# Mutating a minibinder against MXAN_2022

The surface that the binder covers on MXAN_2022, a UPF0301 protein from Myxococcus xanthus, combines strands, loops and short helical stretches, with hydrophobic side chains set among polar and charged ones. The binder has 68 residues and three helices. All structures and binding outcomes here are computed, and none comes from an experiment.

Target sequence: MKNLAPGLLLAMPQLGDPNFYRSVVLMLEHSESGSMGLVINRGAPLTLGELARGQNLGIAAGRKEHSVYLGGPVEPQRGFVLHDDTEQREKHSVLPGLFLSVTLDALGPLLTNPNPRLRFCLGYAGWGPRQLESEIAAGSWLFTEATAEAVLGHEPSKLWDTTLRGMGVDPAMLVMGRGMN

Starting binder: MSKKEKFLRLFQAILFNDDETTEEEYEEIYKLLFEMNGDPFKYRYTSKEQREIYERFMERIRRERRRR

Predicted starting complex, target first:
């Protein structure tokens, strides 16, 4: 069985519900017990500045207007900070150049350090045993390798298109391939 | 009070709170997020399996931090 974490999943139209159109998921865990990931390109109408103020935390001025992201529908109170801050002590290495921090104690220093790149996600997506494999087999997701640049460097609003094109797939072909005009 | 302000107040109380979030708080946060942004995974529900996967992931991370 291929381990899909770390990796990126791109939602295909075959997911059945247009509300998942163009979602990109960073896989964090994949095992016989199930899978877990973060949607990384779905912005909330909330800024990091507003989040920091609500938590009585400082924040670098250049971060104040950056978006908070919706990582998925499960436990939206859980925060996940994807970043490339090598000086952060409380972190987990997801892949080369990409770290994850999940505690309030980590959040303050990350927000006040102006240099590293950062993506703050609320909540997560989960799959039961073999559920993700079945969805991939049904054509609901395309899988590709994740890189720190894909997660932190690309514009989230263009990430699905950019990643798909990097795989050699024209997004327009997916609509035409379904026969919808 | 706007839905955004209501969300921020509730969320401030429960962010990173692993064990103390009530069912009512979960439902209210979910409702506010749905009303603000839609539900990108509306066929995916909170389940025991998803929480178990999360807890296994968190245990692995905690072990890695302890080794430092």
């Amino acid at each position: 069985m291929k381990n899909l974490a770390p990796g990126l999943l791109l939602a295909m139209p075959q997911l059945g519900d247009p509300n998942f159109y163009r979602s990109v998921v960073l896989m964090l865990e994949h095992s016989e017990s199930g899978s877990m990931g973060l949607v990384i390109n779905r912005g909330a109408p909330l800024t990091l500045g507003e989040l920091a103020r609500g938590q009585n935390l400082g924040i670098a001025a250049g971060r104040k207007e950056h978006s908070v992201y919706l990582g998925g529908p499960v436990e939206p109170q859980r925060g996940f900070v994807l970043h490339d801050d090598t000086e952060q002590r409380e972190k987990h290495s997801v892949l080369p150049g990409l770290f994850l921090s999940v505690t309030l104690d980590a959040l303050g220093p990350l927000l006040t350090n102006p240099n590293p790149r950062l993506r703050f996600c609320l909540g997560y997506a989960g799959w039961g045993p073999r559920q993700l494999e079945s969805e991939i087999a049904a054509g609901s997701w395309l899988f590709t390798e994740a890189t720190a640049e894909a997660v932190l460097g690309h514009e989230p609003s263009k990430l699905w298109d950019t990643t798909l094109r990097g795989m050699g797939v024209d997004p327009a072909m997916l609509v035409m391939g379904r026969g919808m005009n | 009070m706007s839905k955004k302000e209501k969300f921020l107040r509730l969320f401030q109380a429960i962010l990173f709170n692993d064990d103390e979030t009530t069912e009512e708080e979960y439902e209210e946060i979910y409702k506010l997020l749905f009303e603000m942004n839609g539900d990108p995974f509306k066929y995916r529900y909170t389940s025991k399996e998803q929480r178990e996967i999360y807890e296994r992931f968190m245990e692995r991370i905690r072990r890695e931090r302890r080794r430092r």

Each trial mutates the best design so far, called the template, and is compared with it. Mutated positions always belong to the binder.

## 1. R60F

Arg60, in helix 3, forms a salt bridge with target Glu29. Phenylalanine here is predicted to weaken binding, and the template stays. The variant cannot be placed reliably, so its contacts are unknown, but losing the charge pair is a plausible cause.

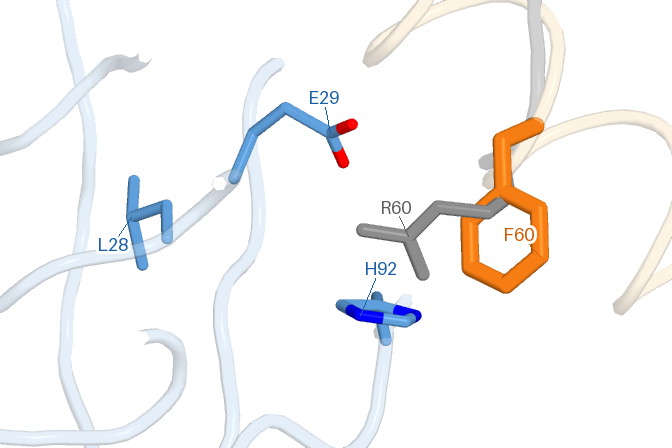
R60F near target Leu28, Glu29 and His92, with the old side chain in gray, the new one in orange and target residues in blue. In every panel, a dashed line is a polar contact in that particular model; some don't hold up in repeat predictions, and the text doesn't count them.

## 2. T22S

Thr22 lies in a loop and makes no lasting contact with the target. The mutation is predicted to be helpful and enters the template. Ser22 makes no lasting contact either. Elsewhere, binder Leu15 reaches target Phe120 and binder Arg44 loses its salt bridge to target Glu135, leaving no clear explanation for the gain.

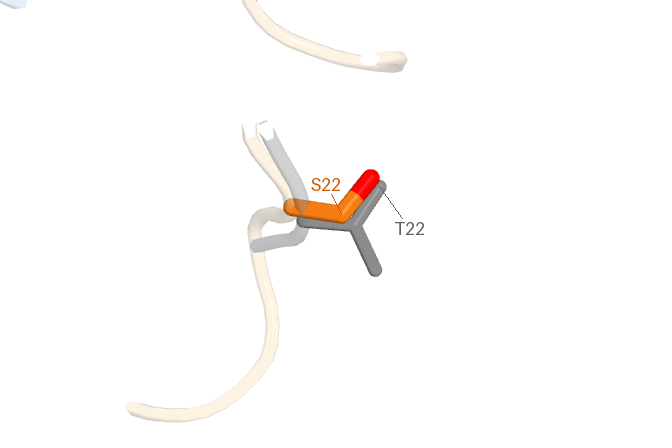
T22S, with no target residue close enough to draw.

## 3. F57E/I61F

In helix 3, Phe57 rests against target Leu28, Met36 and Leu100, and Ile61 against target His92. The double mutant is expected to be a far weaker binder and is dropped. Its pose is uncertain. A carboxylate would probably suit that hydrophobic patch poorly, although the bulkier Phe61 may also contribute.

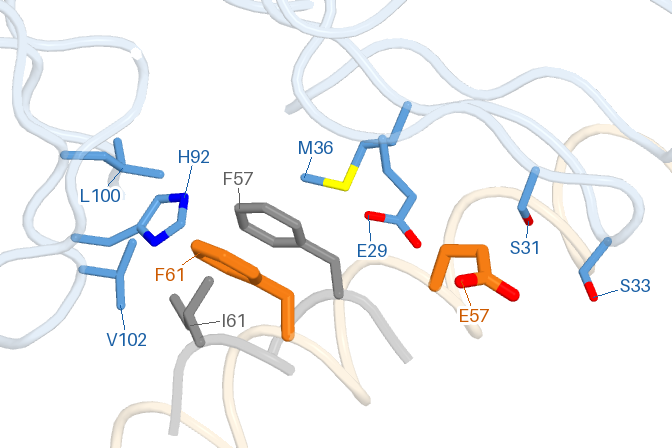
F57E/I61F laid onto the earlier pose, near target Glu29, Met36, His92, Leu100 and Val102.

## 4. D39K

The loop residue Asp39 pairs with target Arg42. Reversing its charge is predicted to be harmless, without improving the template, which is kept. Lys39 finds no steady partner, suggesting that this salt bridge contributes little.

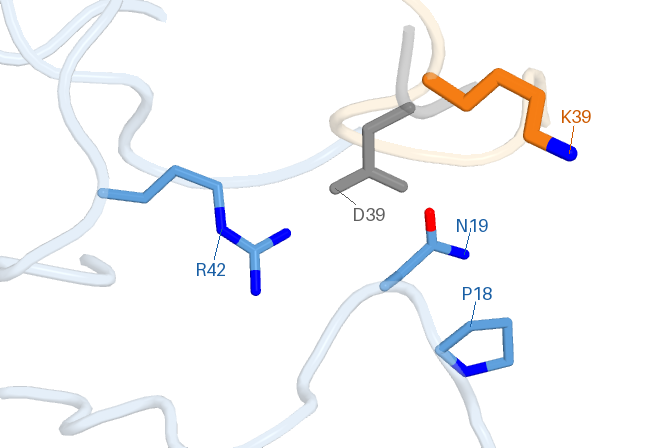
D39K near target Pro18, Asn19 and Arg42.

## 5. K4R/F16V

Lys4, in helix 1, forms a salt bridge with target Glu50 and a hydrogen bond to the backbone of target Pro45. Phe16, in the following loop, nestles among target Gly79, Val102, Thr103, Leu104, Leu107 and Phe120. Together the mutations are predicted to be harmful and are discarded. No dependable pose emerges. Valine may be too small for the pocket, but its effect cannot be separated from that of Arg4.

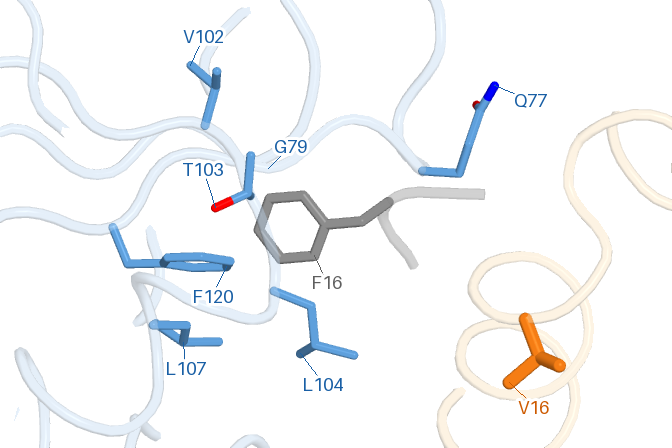
F16V laid onto the earlier pose, near target Gly79, Val102, Leu104, Leu107 and Phe120.

## 6. F11L/I53V

Phe11, in helix 1, touches target Pro76, Gln77 and Leu122, while Ile53, in helix 3, touches target Gly34 and Met36. This pair is predicted to strengthen binding, and both mutations are carried forward. Leu11 retains Gln77 and Leu122, and Val53 lies against target Glu29, Gly34 and Ser35. Smaller hydrophobic side chains may let the helices settle more comfortably, though neither mutation can be credited alone.

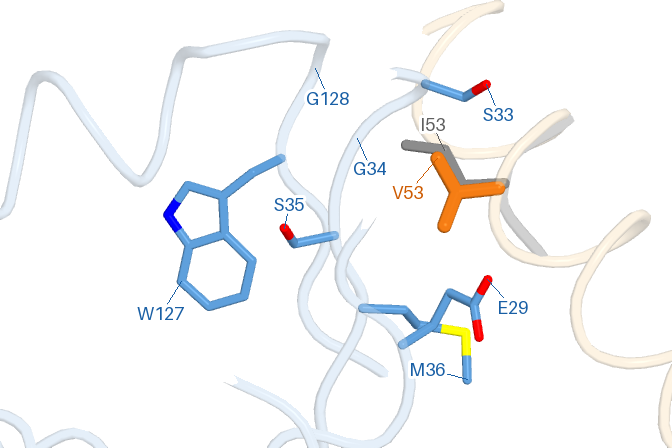
I53V near target Glu29, Gly34, Ser35 and Met36.

## 7. K4E/F16I

Lys4 still pairs with target Glu50, and Phe16 still occupies the pocket around target Val102 and Leu104. Replacing both is predicted to weaken binding greatly, so the template stands. Glu4 has no stable contact, and Ile16 reaches only Leu104. Repulsion from Glu50 and an underfilled pocket could each be responsible.

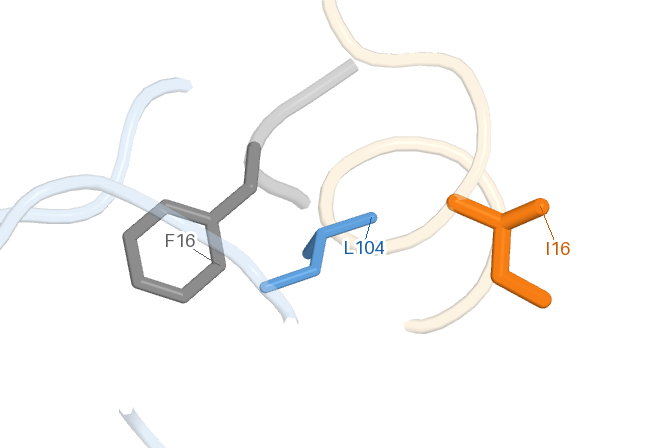
F16I beside target Leu104, with the old binder laid onto the new pose.

## 8. Y54W

Tyr54, in helix 3, contacts target Met36, Arg78, Phe80 and Tyr124. The tryptophan variant is expected to be a weaker binder and is set aside. Trp54 keeps the same neighbours, but helix 2 loses contacts with target Pro73 and Pro76. The larger ring may nudge the rest of the binder out of place.

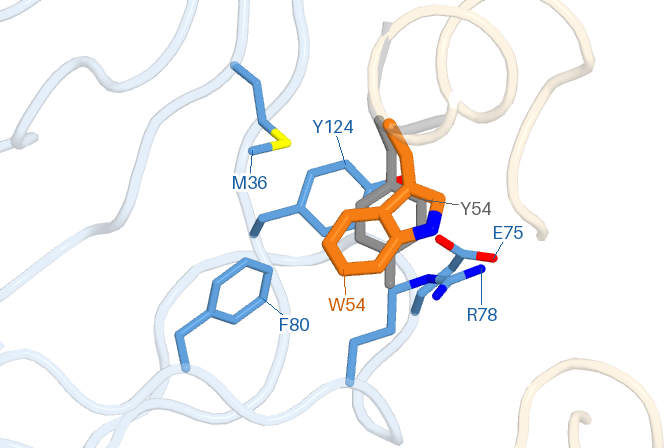
Y54W among target Met36, Arg78, Phe80 and Tyr124.

## 9. Y43F

Tyr43, in a loop, only grazes target Asn19 and Pro73. Removing its hydroxyl is predicted to be neutral, and the template is unchanged. Phe43 sits against Pro73, so the hydroxyl appears dispensable.

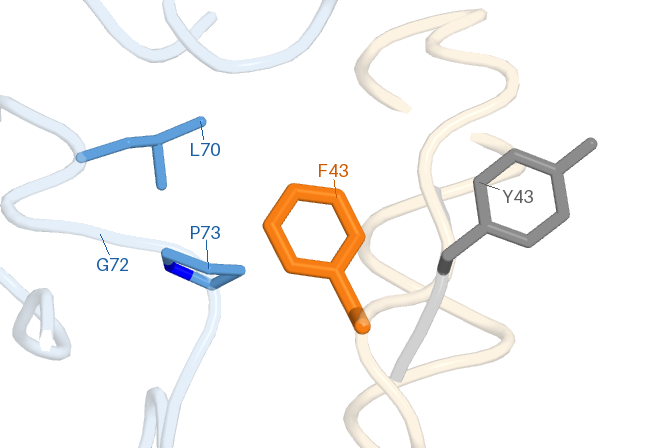
Y43F near target Leu70, Gly72 and Pro73.

## 10. Q50V

Gln50, in helix 3, touches target Val74 and hydrogen-bonds to the backbone of target Gly126. Valine is predicted to be harmless but no better, and is not adopted. It contacts Val74, Gly126 and also target Trp127, so added packing may offset the lost hydrogen bond.

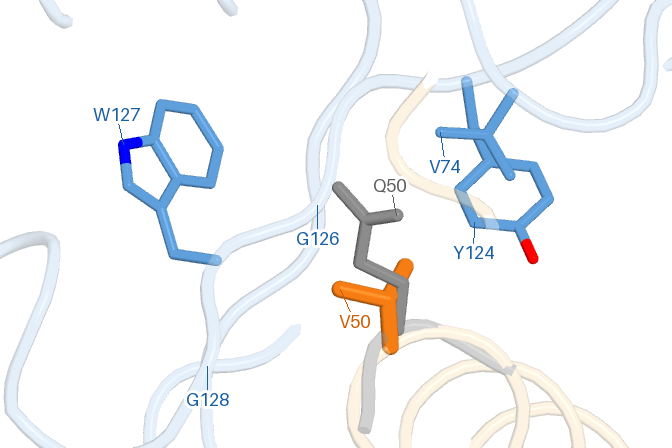
Q50V near target Val74, Gly126 and Trp127.

## 11. F41Y/E49D

The loop residue Phe41 contacts target Asn19, Arg42, Leu70, Gly72 and Pro73, and Glu49, in helix 3, touches target Pro129. Predicted binding is about the same with both mutations, so the template remains. Tyr41 retains only Pro73, while Asp49 adds target Gly128. Either these contacts matter little or the changes compensate for each other.

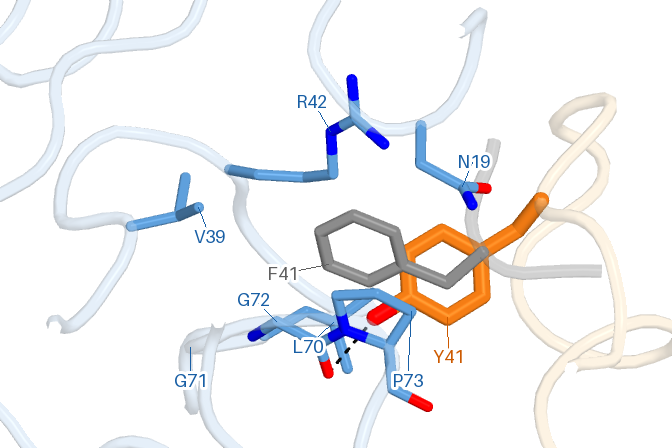
F41Y near target Asn19, Arg42, Leu70, Gly72 and Pro73.

## 12. I14N

Ile14, at the end of helix 1, leans on target Gln77. With asparagine, the design is expected to be a stronger binder and becomes the template. Asn14 keeps that contact, and its backbone hydrogen-bonds to target Arg78. Binder Leu15 gains backbone bonds with target Gln77 and Gly79, and the backbone of binder Asp19 also engages Arg78. Asparagine may favor a turn that aligns this loop with the target strand.

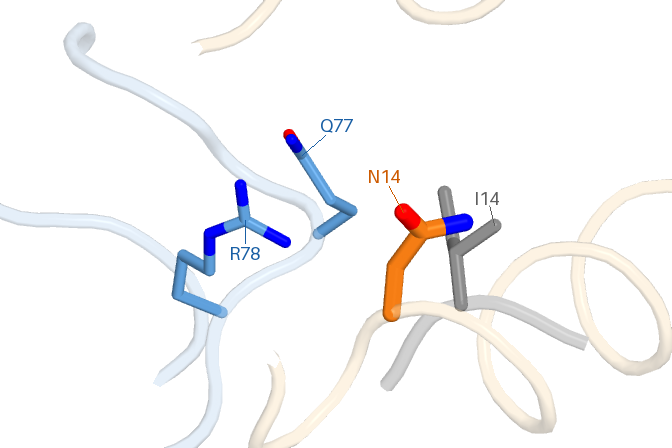
I14N beside target Gln77 and Arg78.

## 13. K4R/Y45E

Lys4 contacts target Pro45, Leu46 and Glu50, whereas the binder's loop residue Tyr45 has no regular partner on the target. The combination is predicted to be harmful and is not retained. Arg4 preserves the hydrogen bond and salt bridge but loses Leu46, and Glu45 remains unengaged. Binder Gln12 also lets go of target Gly54. Helix 1 may be seated less well, but either mutation could be the cause.

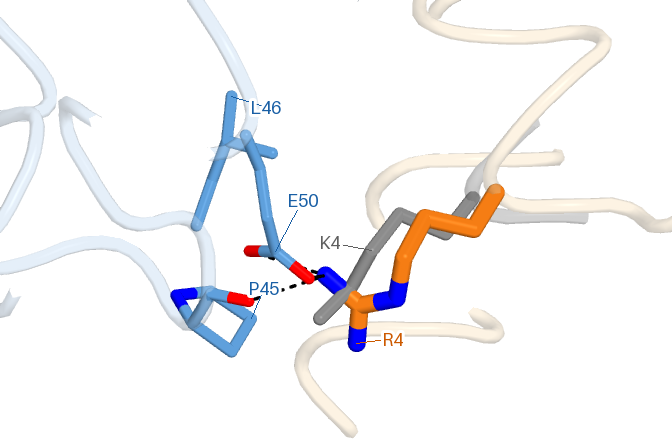
K4R near target Pro45, Leu46 and Glu50.

## 14. I29R

Ile29, in helix 2, lies against target Pro76 and Gln77. Arginine is predicted to weaken binding sharply, and isoleucine stays. Arg29 keeps only Gln77, and the bond from binder Asn14 to target Arg78 disappears. A long, charged side chain is probably a poor substitute for compact hydrophobic packing against the proline ring.

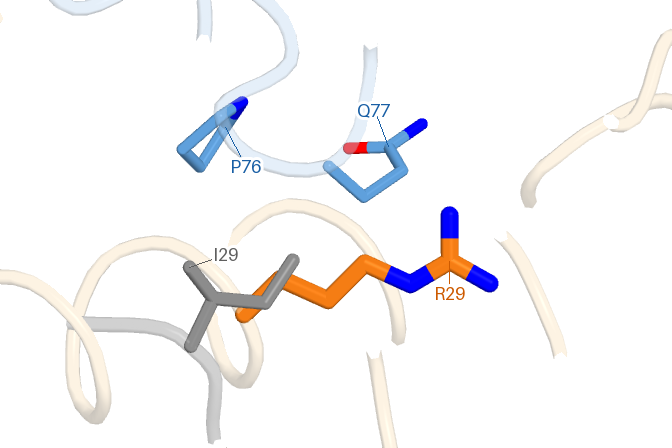
I29R beside target Pro76 and Gln77.

## 15. M58E

Met58, in helix 3, touches target Val102. A much weaker binder is expected from this mutation, which is rejected. Glu58 holds no steady contact, and binder Asn14 and Leu15 lose backbone bonds to target Arg78 and Gln77, respectively. A charge beside this hydrophobic site likely costs both packing and the fit of the nearby loop.

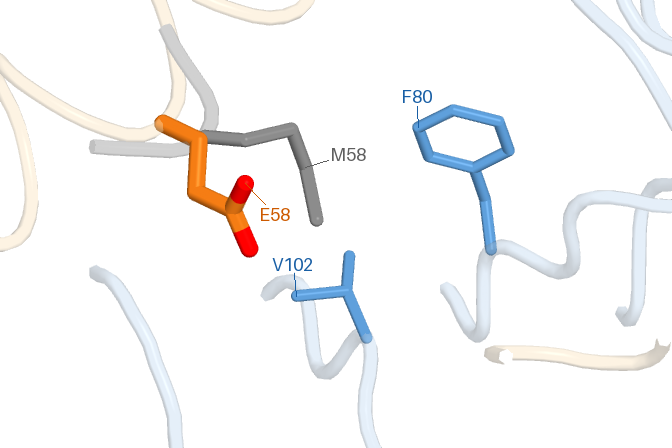
M58E near target Phe80 and Val102.

## 16. E52R

Glu52, in helix 3, has no persistent contact with the target. The charge reversal is predicted to strengthen binding and joins the template. Arg52 also lacks a partner, but binder Arg56 now meets target Ser33, and binder Phe57 meets target Glu29. The benefit may be indirect, through helix position or a better charge match with this acidic edge of the target.

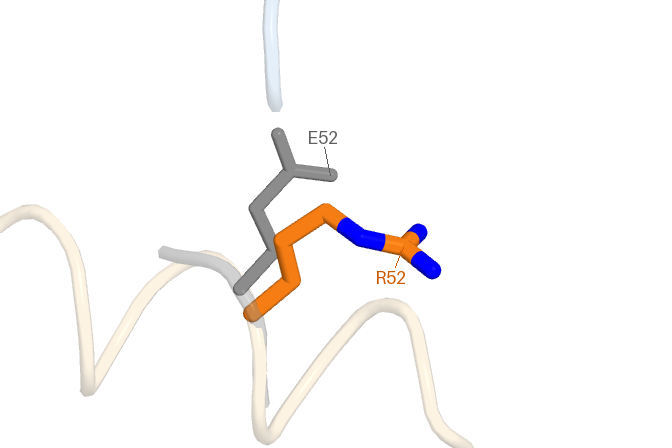
E52R, with no target residue near enough to show.

## 17. F7Y

Phe7, in helix 1, contacts target Leu122. Adding a hydroxyl is predicted to leave binding essentially unchanged, and the template is retained. Tyr7 adds contact with target Leu46 and a hydrogen bond to the backbone of target Pro76, while binder Leu8 loses target Gly54. The new bond may merely repay the cost of taking the hydroxyl out of water.

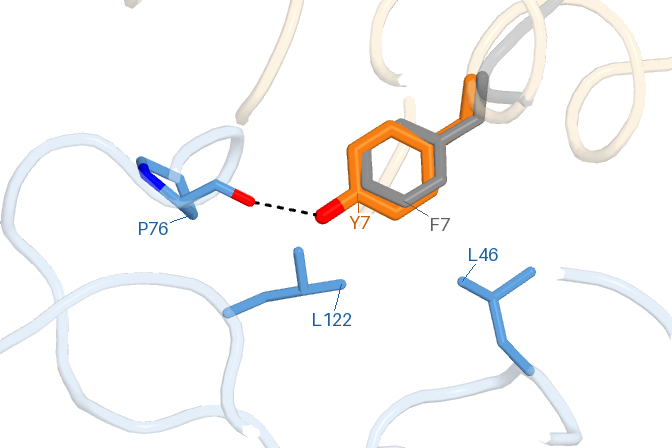
F7Y near target Leu46, Pro76 and Leu122.

## The resulting design

The best design overall comes from trial 16 and carries F11L/I14N/T22S/E52R/I53V. It is expected to be a far stronger binder than the starting design, and its interface is modelled with confidence.

Final binder: MSKKEKFLRLLQANLFNDDETSEEEYEEIYKLLFEMNGDPFKYRYTSKEQRRVYERFMERIRRERRRR

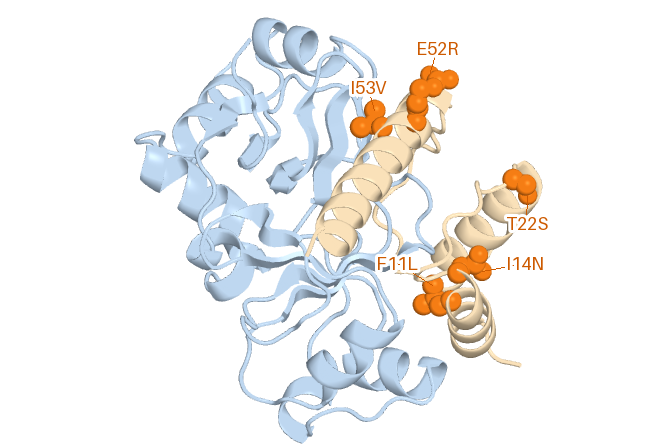
The final complex, with the target in pale blue, the binder in pale orange and side chains that differ from the start as orange spheres.

## What the target wants

The predictions favor well-fitted hydrophobic side chains at the heart of the interface. The clearest cases are binder Ile29 against target Pro76 and binder Met58 against target Val102, where charges should be avoided. At binder position 54, tyrosine suits the site by target Met36, Phe80 and Tyr124 better than tryptophan. Paired mutations give less direct support for binder Phe16 in the target's Val102 and Leu104 pocket, binder Phe57 on target Leu28, Met36 and Leu100, and the smaller Leu11 and Val53.

Among polar features, the predictions favor binder Asn14, with backbone bonding to target residues 77 to 79, and binder Arg60 opposite target Glu29. Binder Lys4 opposite target Glu50 also seems worth keeping, although it is never changed alone. Ser22 and Arg52 are favored without steady contacts of their own, while binder positions 7, 39, 41, 43, 49 and 50 tolerate the substitutions tried. Above all, the predictions argue against putting charge into the hydrophobic contacts or disturbing the loop that pairs with the target's backbone.